# Reshaping a minibinder for a fungal dioxygenase-domain protein

The target is an Fe2OG dioxygenase domain-containing protein from the Eurotiomycetidae fungi, possibly just one domain of it.

Target sequence: MSQNIETRSGGDIEGGIRLPDKLKDAQIKSIPESAYYIPEFITQDEEERLLQKITTVPVPRWTQLSRRRLQTWPSALSKSNTLLASPLPQWLVEPIISRYTELGIFRDSPHQAPNHVLINEYQPGQGIMPHEDGAAYYPVVATVSLGAPIVLEMSEKNSRESSGKRGEGPAATETTAASRFRILQERRSLLITTGTLYTDFLHGIEERKRDEDLNSETVCNWGLLGDTDAFAEGGYERETRISLTYRDVLRVSKLGNSMKFLGSR

Starting minibinder, 74 residues: LEIKKYEKDGATVYSWYVEDLGDHYLIEVYVKPKYDDDGNFYYDINGYIYEYDPDDRDNKRRLIYENSAVYVNQ

Here is the predicted structure of the unmutated complex.
């Protein structure tokens, strides 16, 4: 039998992470765990400035992968998941990190602020396979979306268990509503994922050129969207979407600070 | 701490090894004198940090940090 009914609750397991009560109206209530969505987290002018900075970085800052390109700031992590500490460039700090501080998003993390930003660029038809972020980070992830919307697919890592199948159509039927869901990330929005969404779920982006089947029953944050009229036809054509994923890397070496005299370019 | 200094392609290179938190790093700093189109002198400085495994028989190293600066002597 699928253990979807009894063993999937993450709330008690992650009871040590509490985001401030001021975020309660941003919580995605249709799922049992801690995700928060804020439409229009940055202004259109702030988005345009970020896109300008991101697209004019020197070419070596980009890492080209087969299905996307990315930047890591201030640097890549070592194989031991160690960040060489260095200041983030100011265009990644203000106003975004100040707003995180006002919201208290990282108040309980080891460094009380994110110290690393992963920038991903997705062209239409690009995506990323379902994955978890791993052990390098404090389990609070703050993602700002730029340029275009995208659909994030979430699936529980253990939603299907081989033991104890009951009934006639075990694996062919859908898992429970809590074991698979979609989050629509509008441009200029903030998505915060915490706790068991970090540890017990995989997340990914399907390789498609159009997102479809979008409504209040198929999109778990529908009631929090800033502009549901943009999706009234139930779908949209993908455009280039850029994400800024802010995290607090747990293991930090001060070696990067010895290089702080660099960066005047 | 032993800083090696040598010349390469018109730059003075400073390099040294560091162990921190059980990890092994090589740091290289390139300092290159240059003149702009108006004849003004400046230094073009590039810094790199590589990680390596001291037990790796292939002596591979991976670039994990780079940055640069321009220094104008006032």
């Amino acid at each position: 039998m699928s253990q979807n009914i009894e063993t999937r609750s993450g709330g008690d397991i992650e009871g040590g992470i509490r985001l401030p009560d001021k975020l309660k109206d941003a919580q995605i209530k249709s799922i049992p765990e801690s995700a928060y969505y804020i439409p229009e987290f940055i202004t259109q002018d702030e988005e345009e400035r970020l896109l300008q900075k991101i697209t004019t970085v020197p070419v070596p800052r980009w890492t080209q992968l087969s299905r996307r390109r990315l930047q890591t700031w201030p640097s890549a992590l070592s194989k031991s998941n160690t960040l060489l500490a260095s200041p983030l460039p100011q265009w990644l700090v203000e106003p975004i990190i100040s707003r995180y501080t006002e919201l208290g998003i990282f108040r309980d993390s080891p460094h009380q602020a994110p110290n690393h930003v992963l920038i991903n660029e997705y062209q239409p038809g690009q995506g990323i396979m379902p994955h978890e972020d791993g052990a390098a980070y404090y389990p609070v992830v703050a993602t700002v979306s730029l340029g275009a919307p995208i659909v994030l697919e979430m699936s529980e890592k253990n939603s299907r268990e081989s033991s104890g199948k009951r009934g006639e159509g075990p694996a062919a039927t859908e898992t429970t509503a809590a074991s698979r869901f979609r989050i629509l990330q509008e441009r200029r929005s903030l998505l915060i994922t915490t706790g068991t969404l970090y540890t017990d779920f995989l997340h990914g982006i399907e390789e498609r050129k159009r997102d479809e089947d979008l409504n209040s029953e198929t999109v778990c944050n529908w009631g929090l969207l800033g502009d549901t009229d943009a999706f009234a036809e139930g779908g949209y054509e993908r455009e280039t979407r850029i994400s800024l994923t802010y995290r607090d890397v747990l293991r930090v070496s001060k070696l990067g600070n010895s290089m702080k005299f660099l960066g005047s370019r | 701490l032993e800083i090696k200094k040598y010349e390469k392609d018109g730059a003075t290179v400073y390099s040294w090894y560091v162990e921190d938190l059980g990890d092994h790093y090589l740091i290289e700093v390139y300092v290159k004198p240059k003149y702009d189109d108006d004849g003004n002198f400046y230094y073009d400085i590039n810094g790199y940090i590589y990680e390596y495994d001291p037990d790796d028989r292939d002596n591979k190293r991976r670039l994990i940090y780079e940055n640069s600066a321009v220094y104008v002597n006032q």

The site spans three stretches of the target: a patch around P58, P60 and R61, a largely looped segment from T72 to S86, and a partly helical tail from R251 to R265.

Nothing here was measured at the bench: all structures and outcomes are computed predictions. Each variant is built on the running best and compared with it. That is initially the starting design, which cannot be reliably placed on the target.

## The binder's strands and adjoining loop

How would you describe the impact of R62->S on binding?

Result: Most likely negligible. Strand 5 trades a long, positive side chain for a small polar one, and the binder still has no dependable placement. R62 stays.

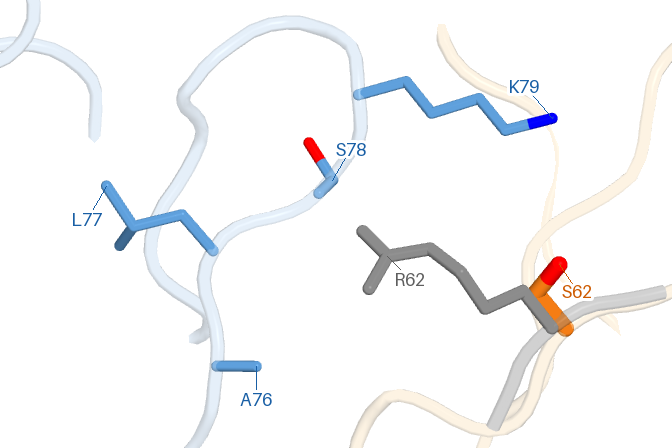
R62->S near target A76, L77, S78 and K79, with the old side chain gray, the new one orange and target residues blue. In every panel, a dashed line is a polar contact in that particular model; the discussion ignores those that don't recur across predictions.

Does Y25->V leave binding increased, decreased or unchanged?

Result: Decreased, by prediction. Valine generally suits strands but offers less surface than tyrosine. Neither design docks convincingly, so contacts cannot explain this strand 3 result.

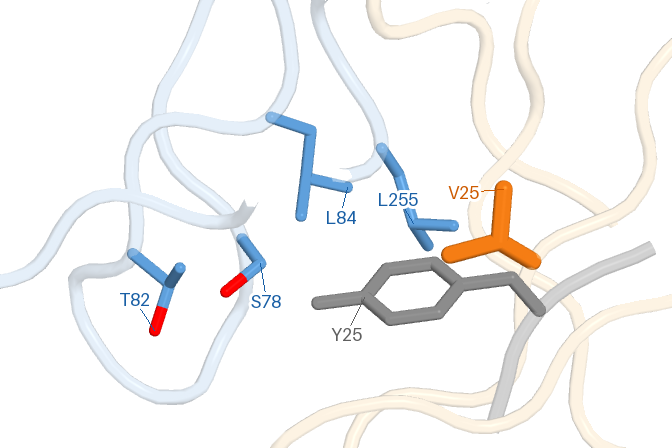
Y25->V beside target S78, T82, L84 and L255.

If we introduce D20->N, D23->L and Y65->H, does binding go down?

Result: Yes, predicted binding drops. Strands 2 and 3 each lose a negative charge, and strand 5 gets a smaller ring. With no reliable complex, the cause remains open.

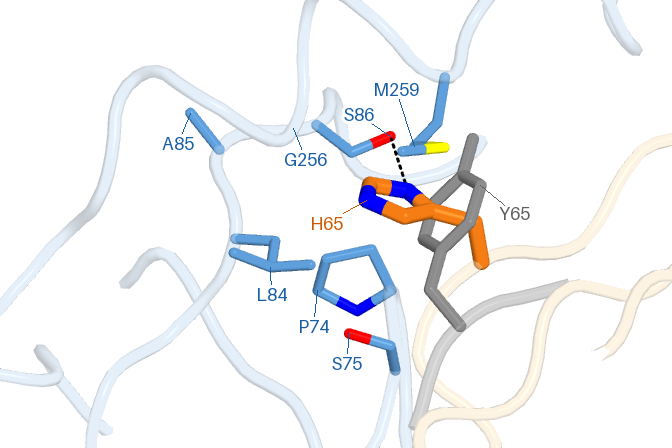
Y65->H among target residues including L84, S86, G256 and M259.

On a budget for improvements only, does I45->W with I49->L and E51->S qualify?

Result: It doesn't; modelled binding goes down. Strand 4 loses a charge and two strand-favoring isoleucines, but the binder's placement remains uncertain and the effects cannot be separated.

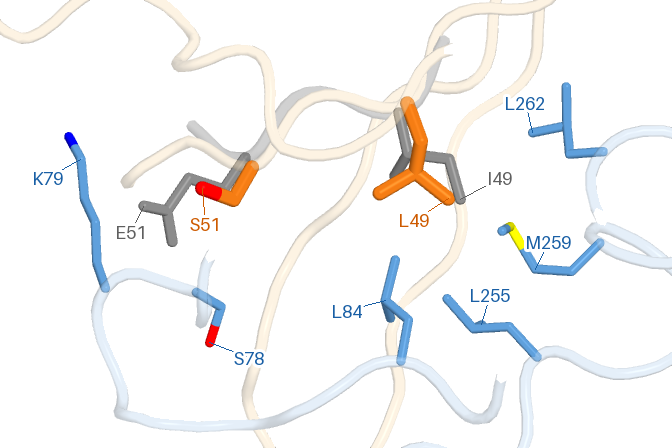
I49->L and E51->S near target S78, K79, L84, L255, M259 and L262.

Following Y65->T, how does the binder compare with the running best?

Result: It is predicted to bind comparably. Removing the ring makes little difference to a design with no settled position, and the substitution is not kept.

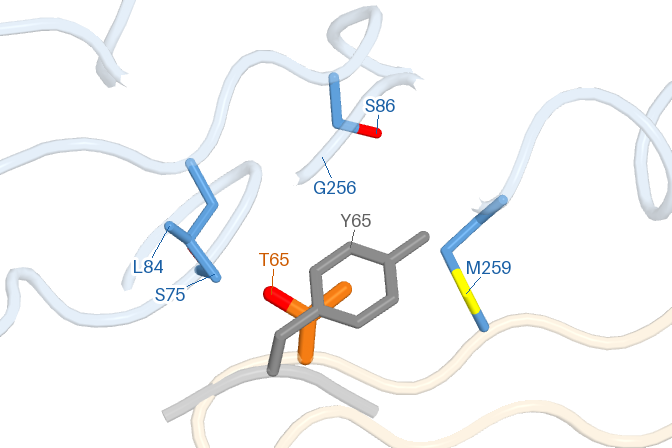
Y65->T with target S75, L84, S86, G256 and M259.

What would you expect D23->E, E51->N and R62->H to do to binding strength?

Result: Probably nothing, the prediction says. These polar exchanges on strands 3, 4 and 5 leave the docking unresolved, and the starting design remains the running best.

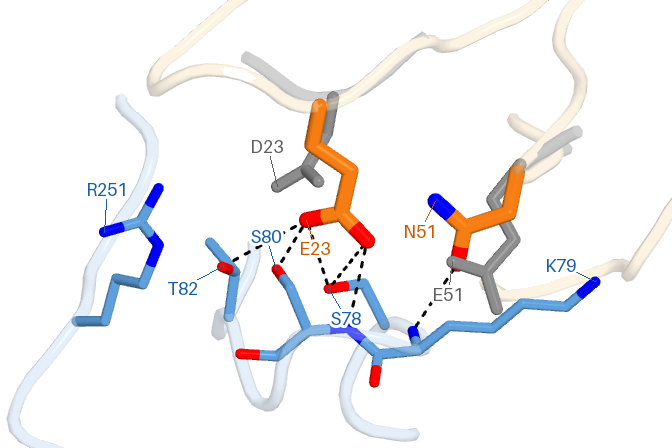
D23->E and E51->N beside target S78, K79, S80, T82 and R251.

What is the impact of combining Y25->V, I27->V and A69->D?

Result: Negative, most likely. Strand 3 loses bulk and a loop gains a charge, with no trustworthy contacts to interpret. Y25->V is unfavorable alone, so it may contribute here.

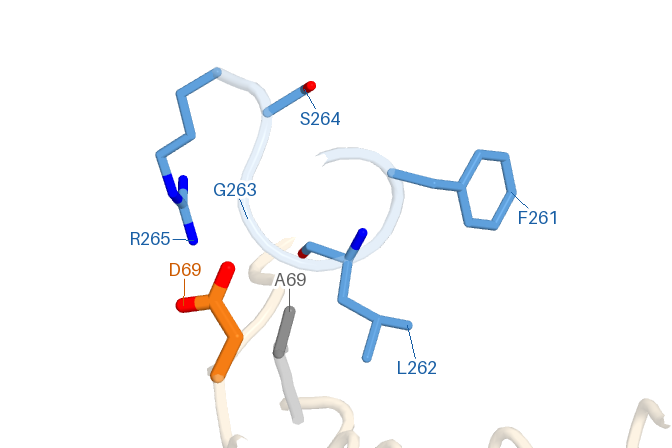
A69->D alongside target residues F261 through R265.

How would you classify binding after R62->K, I64->M and V70->D?

Result: Increased, in the prediction, and this variant becomes the running best. The binder now takes a definite position. On strand 5, its K62 hydrogen-bonds to the backbone of target L77, while its M64 rests against target L77, S78 and L84. In the loop, binder D70 forms a salt bridge with target R265.

Flexible methionine may fit this surface better than branched isoleucine, and aspartate complements arginine as valine cannot. Since the substitutions arrive together, none can claim the credit.

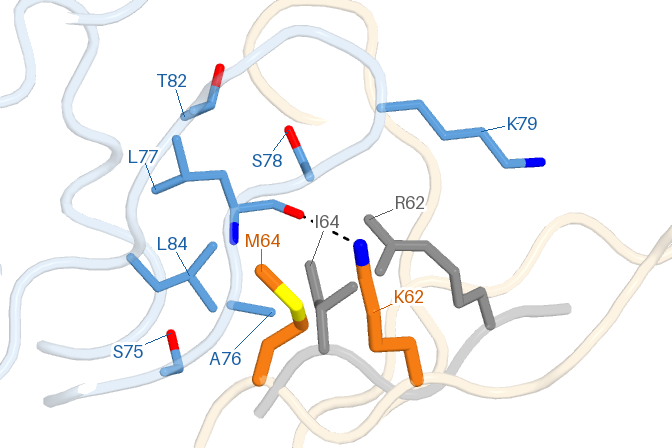
I64->M and R62->K against target S75 through K79, T82 and L84.

## Around the target's serine loop and tail

If we now introduce D23->E alone, does binding go down?

Result: Yes, predicted binding drops sharply. Binder D23 hydrogen-bonds to target S78, S80 and T82, whereas with glutamate the binder loses its defined placement. The charge is the same, so the extra methylene probably puts the carboxylate out of register with these hydroxyl-bearing residues.

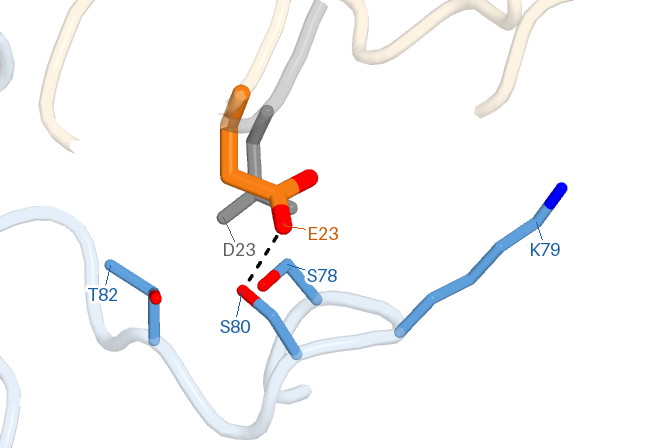
D23->E beside target S78, K79, S80 and T82.

Does D23->E together with Y65->F and N67->H qualify as an improvement?

Result: It doesn't; computed binding falls steeply. In the running best, binder Y65 lies against target S86, G256 and M259 and hydrogen-bonds to the M259 backbone, while binder N67 touches target L262. The variant has no credible docking. D23->E could explain that by itself, so the other substitutions cannot be judged.

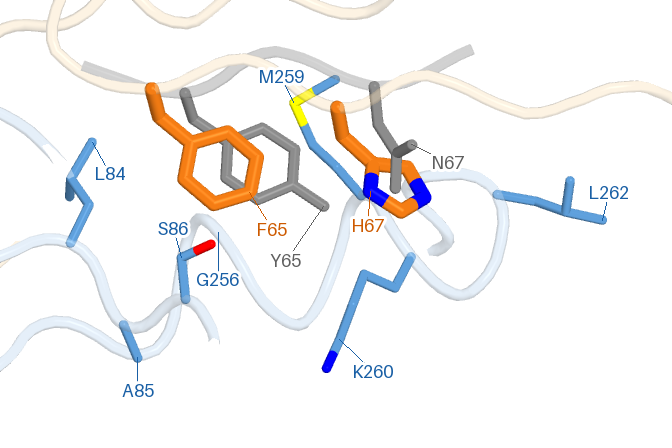
Y65->F and N67->H near target residues including S86, G256, M259 and L262.

Following A69->D alone, how does the binder compare with the running best?

Result: It is predicted to bind far better and becomes the running best. Binder A69 sits against target L262 and hydrogen-bonds through its backbone to target R265, yet D69 makes no consistent target contact.

Instead, the binder shifts. Its R61 gains a hydrogen bond to the backbone of target L77, its K62 switches from that backbone to that of target P60, and its L63 pairs backbone to backbone with target A76. The hydrogen bond from binder D23 to target T82 disappears, as does a salt bridge between binder D56 and target K79.

Perhaps a charge beside leucine disfavors the old arrangement, letting strand 5 settle differently. The same substitution appears earlier in a losing combination, so background and accompanying substitutions can evidently hide a benefit.

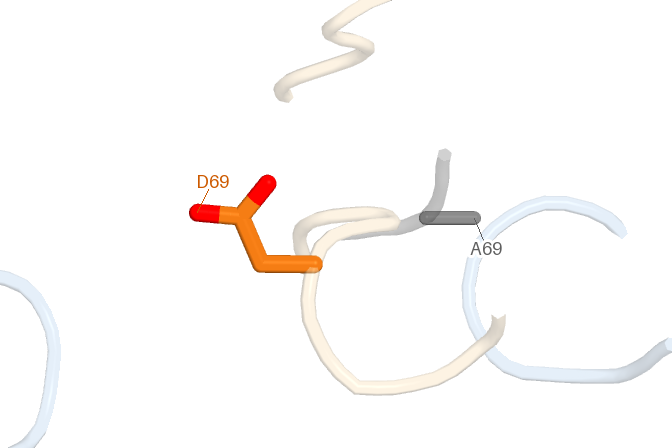
A69->D, with the previous binder overlaid on the variant's pose and no target residue near enough to draw.

What should we expect from D23->E, Y25->F and E51->Q?

Result: Much weaker predicted binding, with no reliable placement. In the running best, binder D23 hydrogen-bonds to target S78 and S80, and binder Y25 leans on target L84 and L255. Binder E51 lies along target S78 and K79, hydrogen-bonding to the latter's backbone. D23->E is again a suspect, though losing a hydroxyl or a charge may also matter.

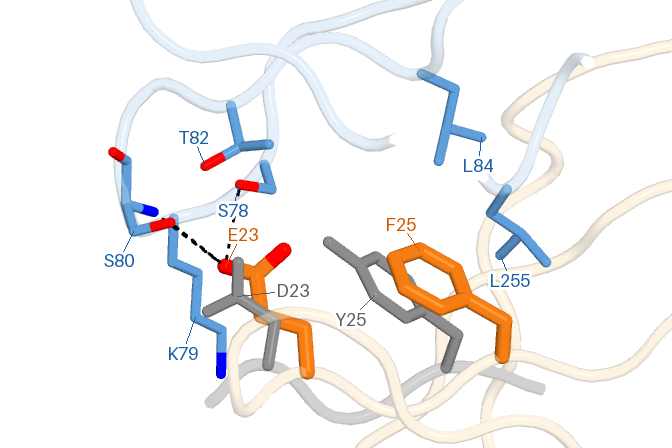
D23->E and Y25->F with target S78, K79, S80, T82, L84 and L255.

## Strands 4 and 5 and the target's proline patch

How would you describe the impact of G47->V?

Result: Strongly negative, most likely. Binder G47 only grazes target M259 and L262. Valine makes fuller contact with M259, but the binder moves. Its I27, I45 and K62 gain contact with target M259, G263 and A76 respectively, while its R61, K62 and L63 lose their hydrogen bonds to the target backbone. The added bulk plausibly pushes strand 5 out of alignment, at a cost the new packing cannot repay.

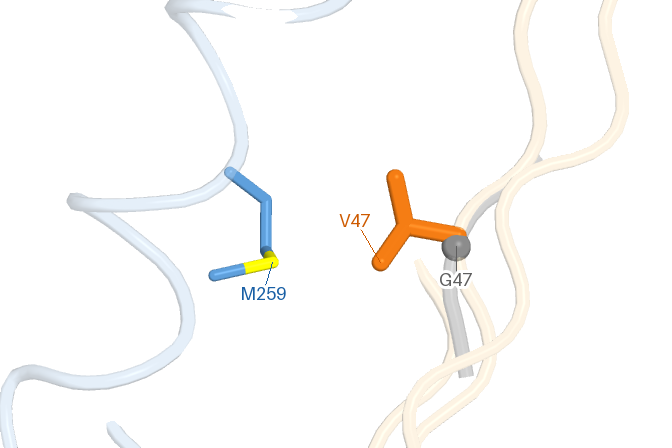
G47->V beside target M259, with the previous binder overlaid on the variant's pose.

Is binding increased, decreased or unchanged by Y65->F alone?

Result: Essentially unchanged, as modelled, so Y65 stays. In the current arrangement, either ring nestles against target P58, P60 and R61, and the residue's backbone hydrogen-bonds to that arginine. The tyrosine hydroxyl appears dispensable.

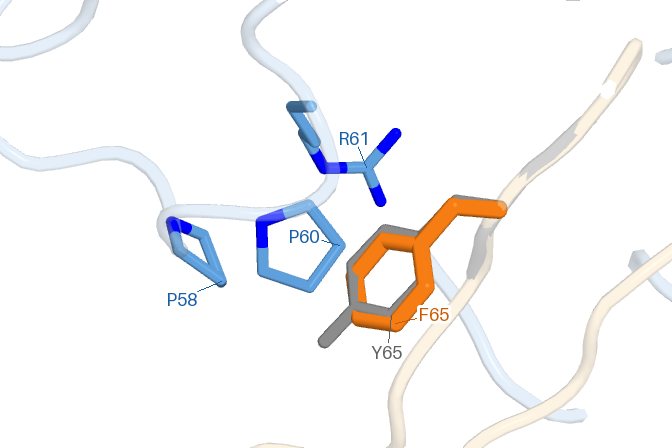
Y65->F against target P58, P60 and R61.

If we introduce Y48->A, does binding go down?

Result: Yes, by a large predicted margin. Binder Y48 rests on target P60, whereas alanine merely brushes target M259 in a shifted complex. Binder D23 and I27 find new contacts, but binder I45 leaves target L262, and binder R61 and K62 lose their hydrogen bonds to target L77 and P60. Aromatic rings pair well with proline, and this one probably helps hold the binder in position.

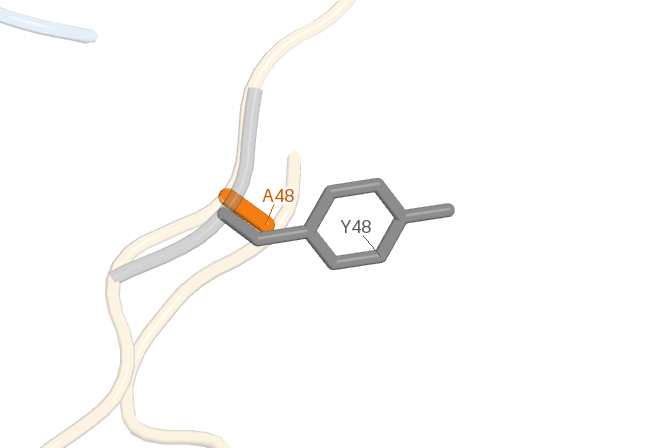
Y48->A, with the previous binder overlaid on the variant's pose and no target residue within drawing range.

Would L21->I with E51->F and Y65->R earn a place in a budget reserved for improvements?

Result: It wouldn't; expected binding falls heavily, and the docking becomes uncertain. Binder L21 touches target S253 and makes a backbone hydrogen bond to target R251, which isoleucine's branching might disturb. Phenylalanine's side chain cannot hydrogen-bond to target K79, and arginine at binder position 65 would bring a like charge toward target R61. Any of these could contribute.

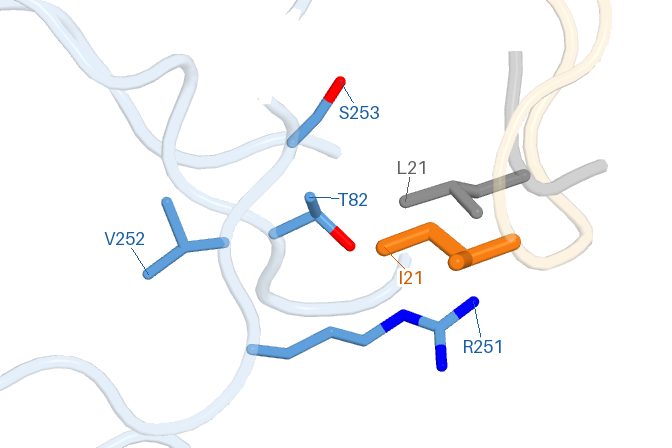
L21->I near target T82, R251, V252 and S253.

## The whole interface

The best design overall carries R62->K, I64->M, A69->D and V70->D. It is predicted to bind far better than the start, with a confidently modelled interface.

Final sequence: LEIKKYEKDGATVYSWYVEDLGDHYLIEVYVKPKYDDDGNFYYDINGYIYEYDPDDRDNKRKLMYENSDDYVNQ

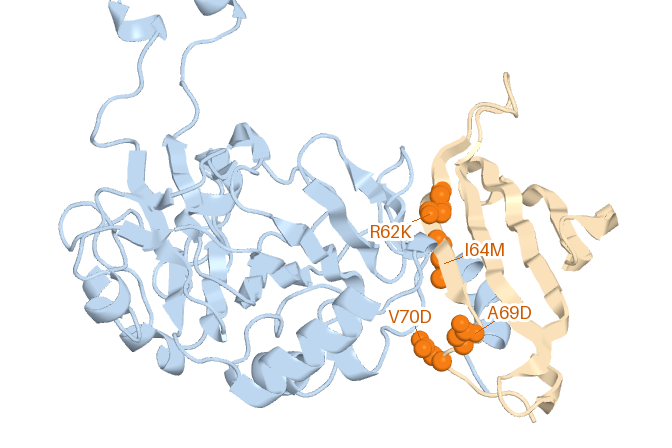
The final complex, with the target pale blue, the binder pale orange and side chains that differ from the start as orange spheres.

The predictions favor a binder whose strand 5 hydrogen-bonds to the target's backbone, here through binder R61, K62 and the main chain of L63. Alongside, binder M64 supplies a flexible hydrophobic side chain to target P74, S75, L84, G256 and M259, and binder E66 forms a salt bridge with target R61. Aspartate is favored at binder position 69, apparently acting indirectly.

The target's proline patch suits aromatic rings: tyrosine at binder position 48, and tyrosine or phenylalanine at 65. Its serine loop suits the short D23 of the binder, with E51 nearby. Binder V18, Y25, I45 and I49 cover the hydrophobic surface formed by target L84, L255, M259 and L262, though their individual contributions are less certain.

The predictions argue against lengthening binder D23, adding bulk at G47 or stripping the ring from Y48. On this target, extra packing seems a poor trade for the hydrogen bonds along strand 5.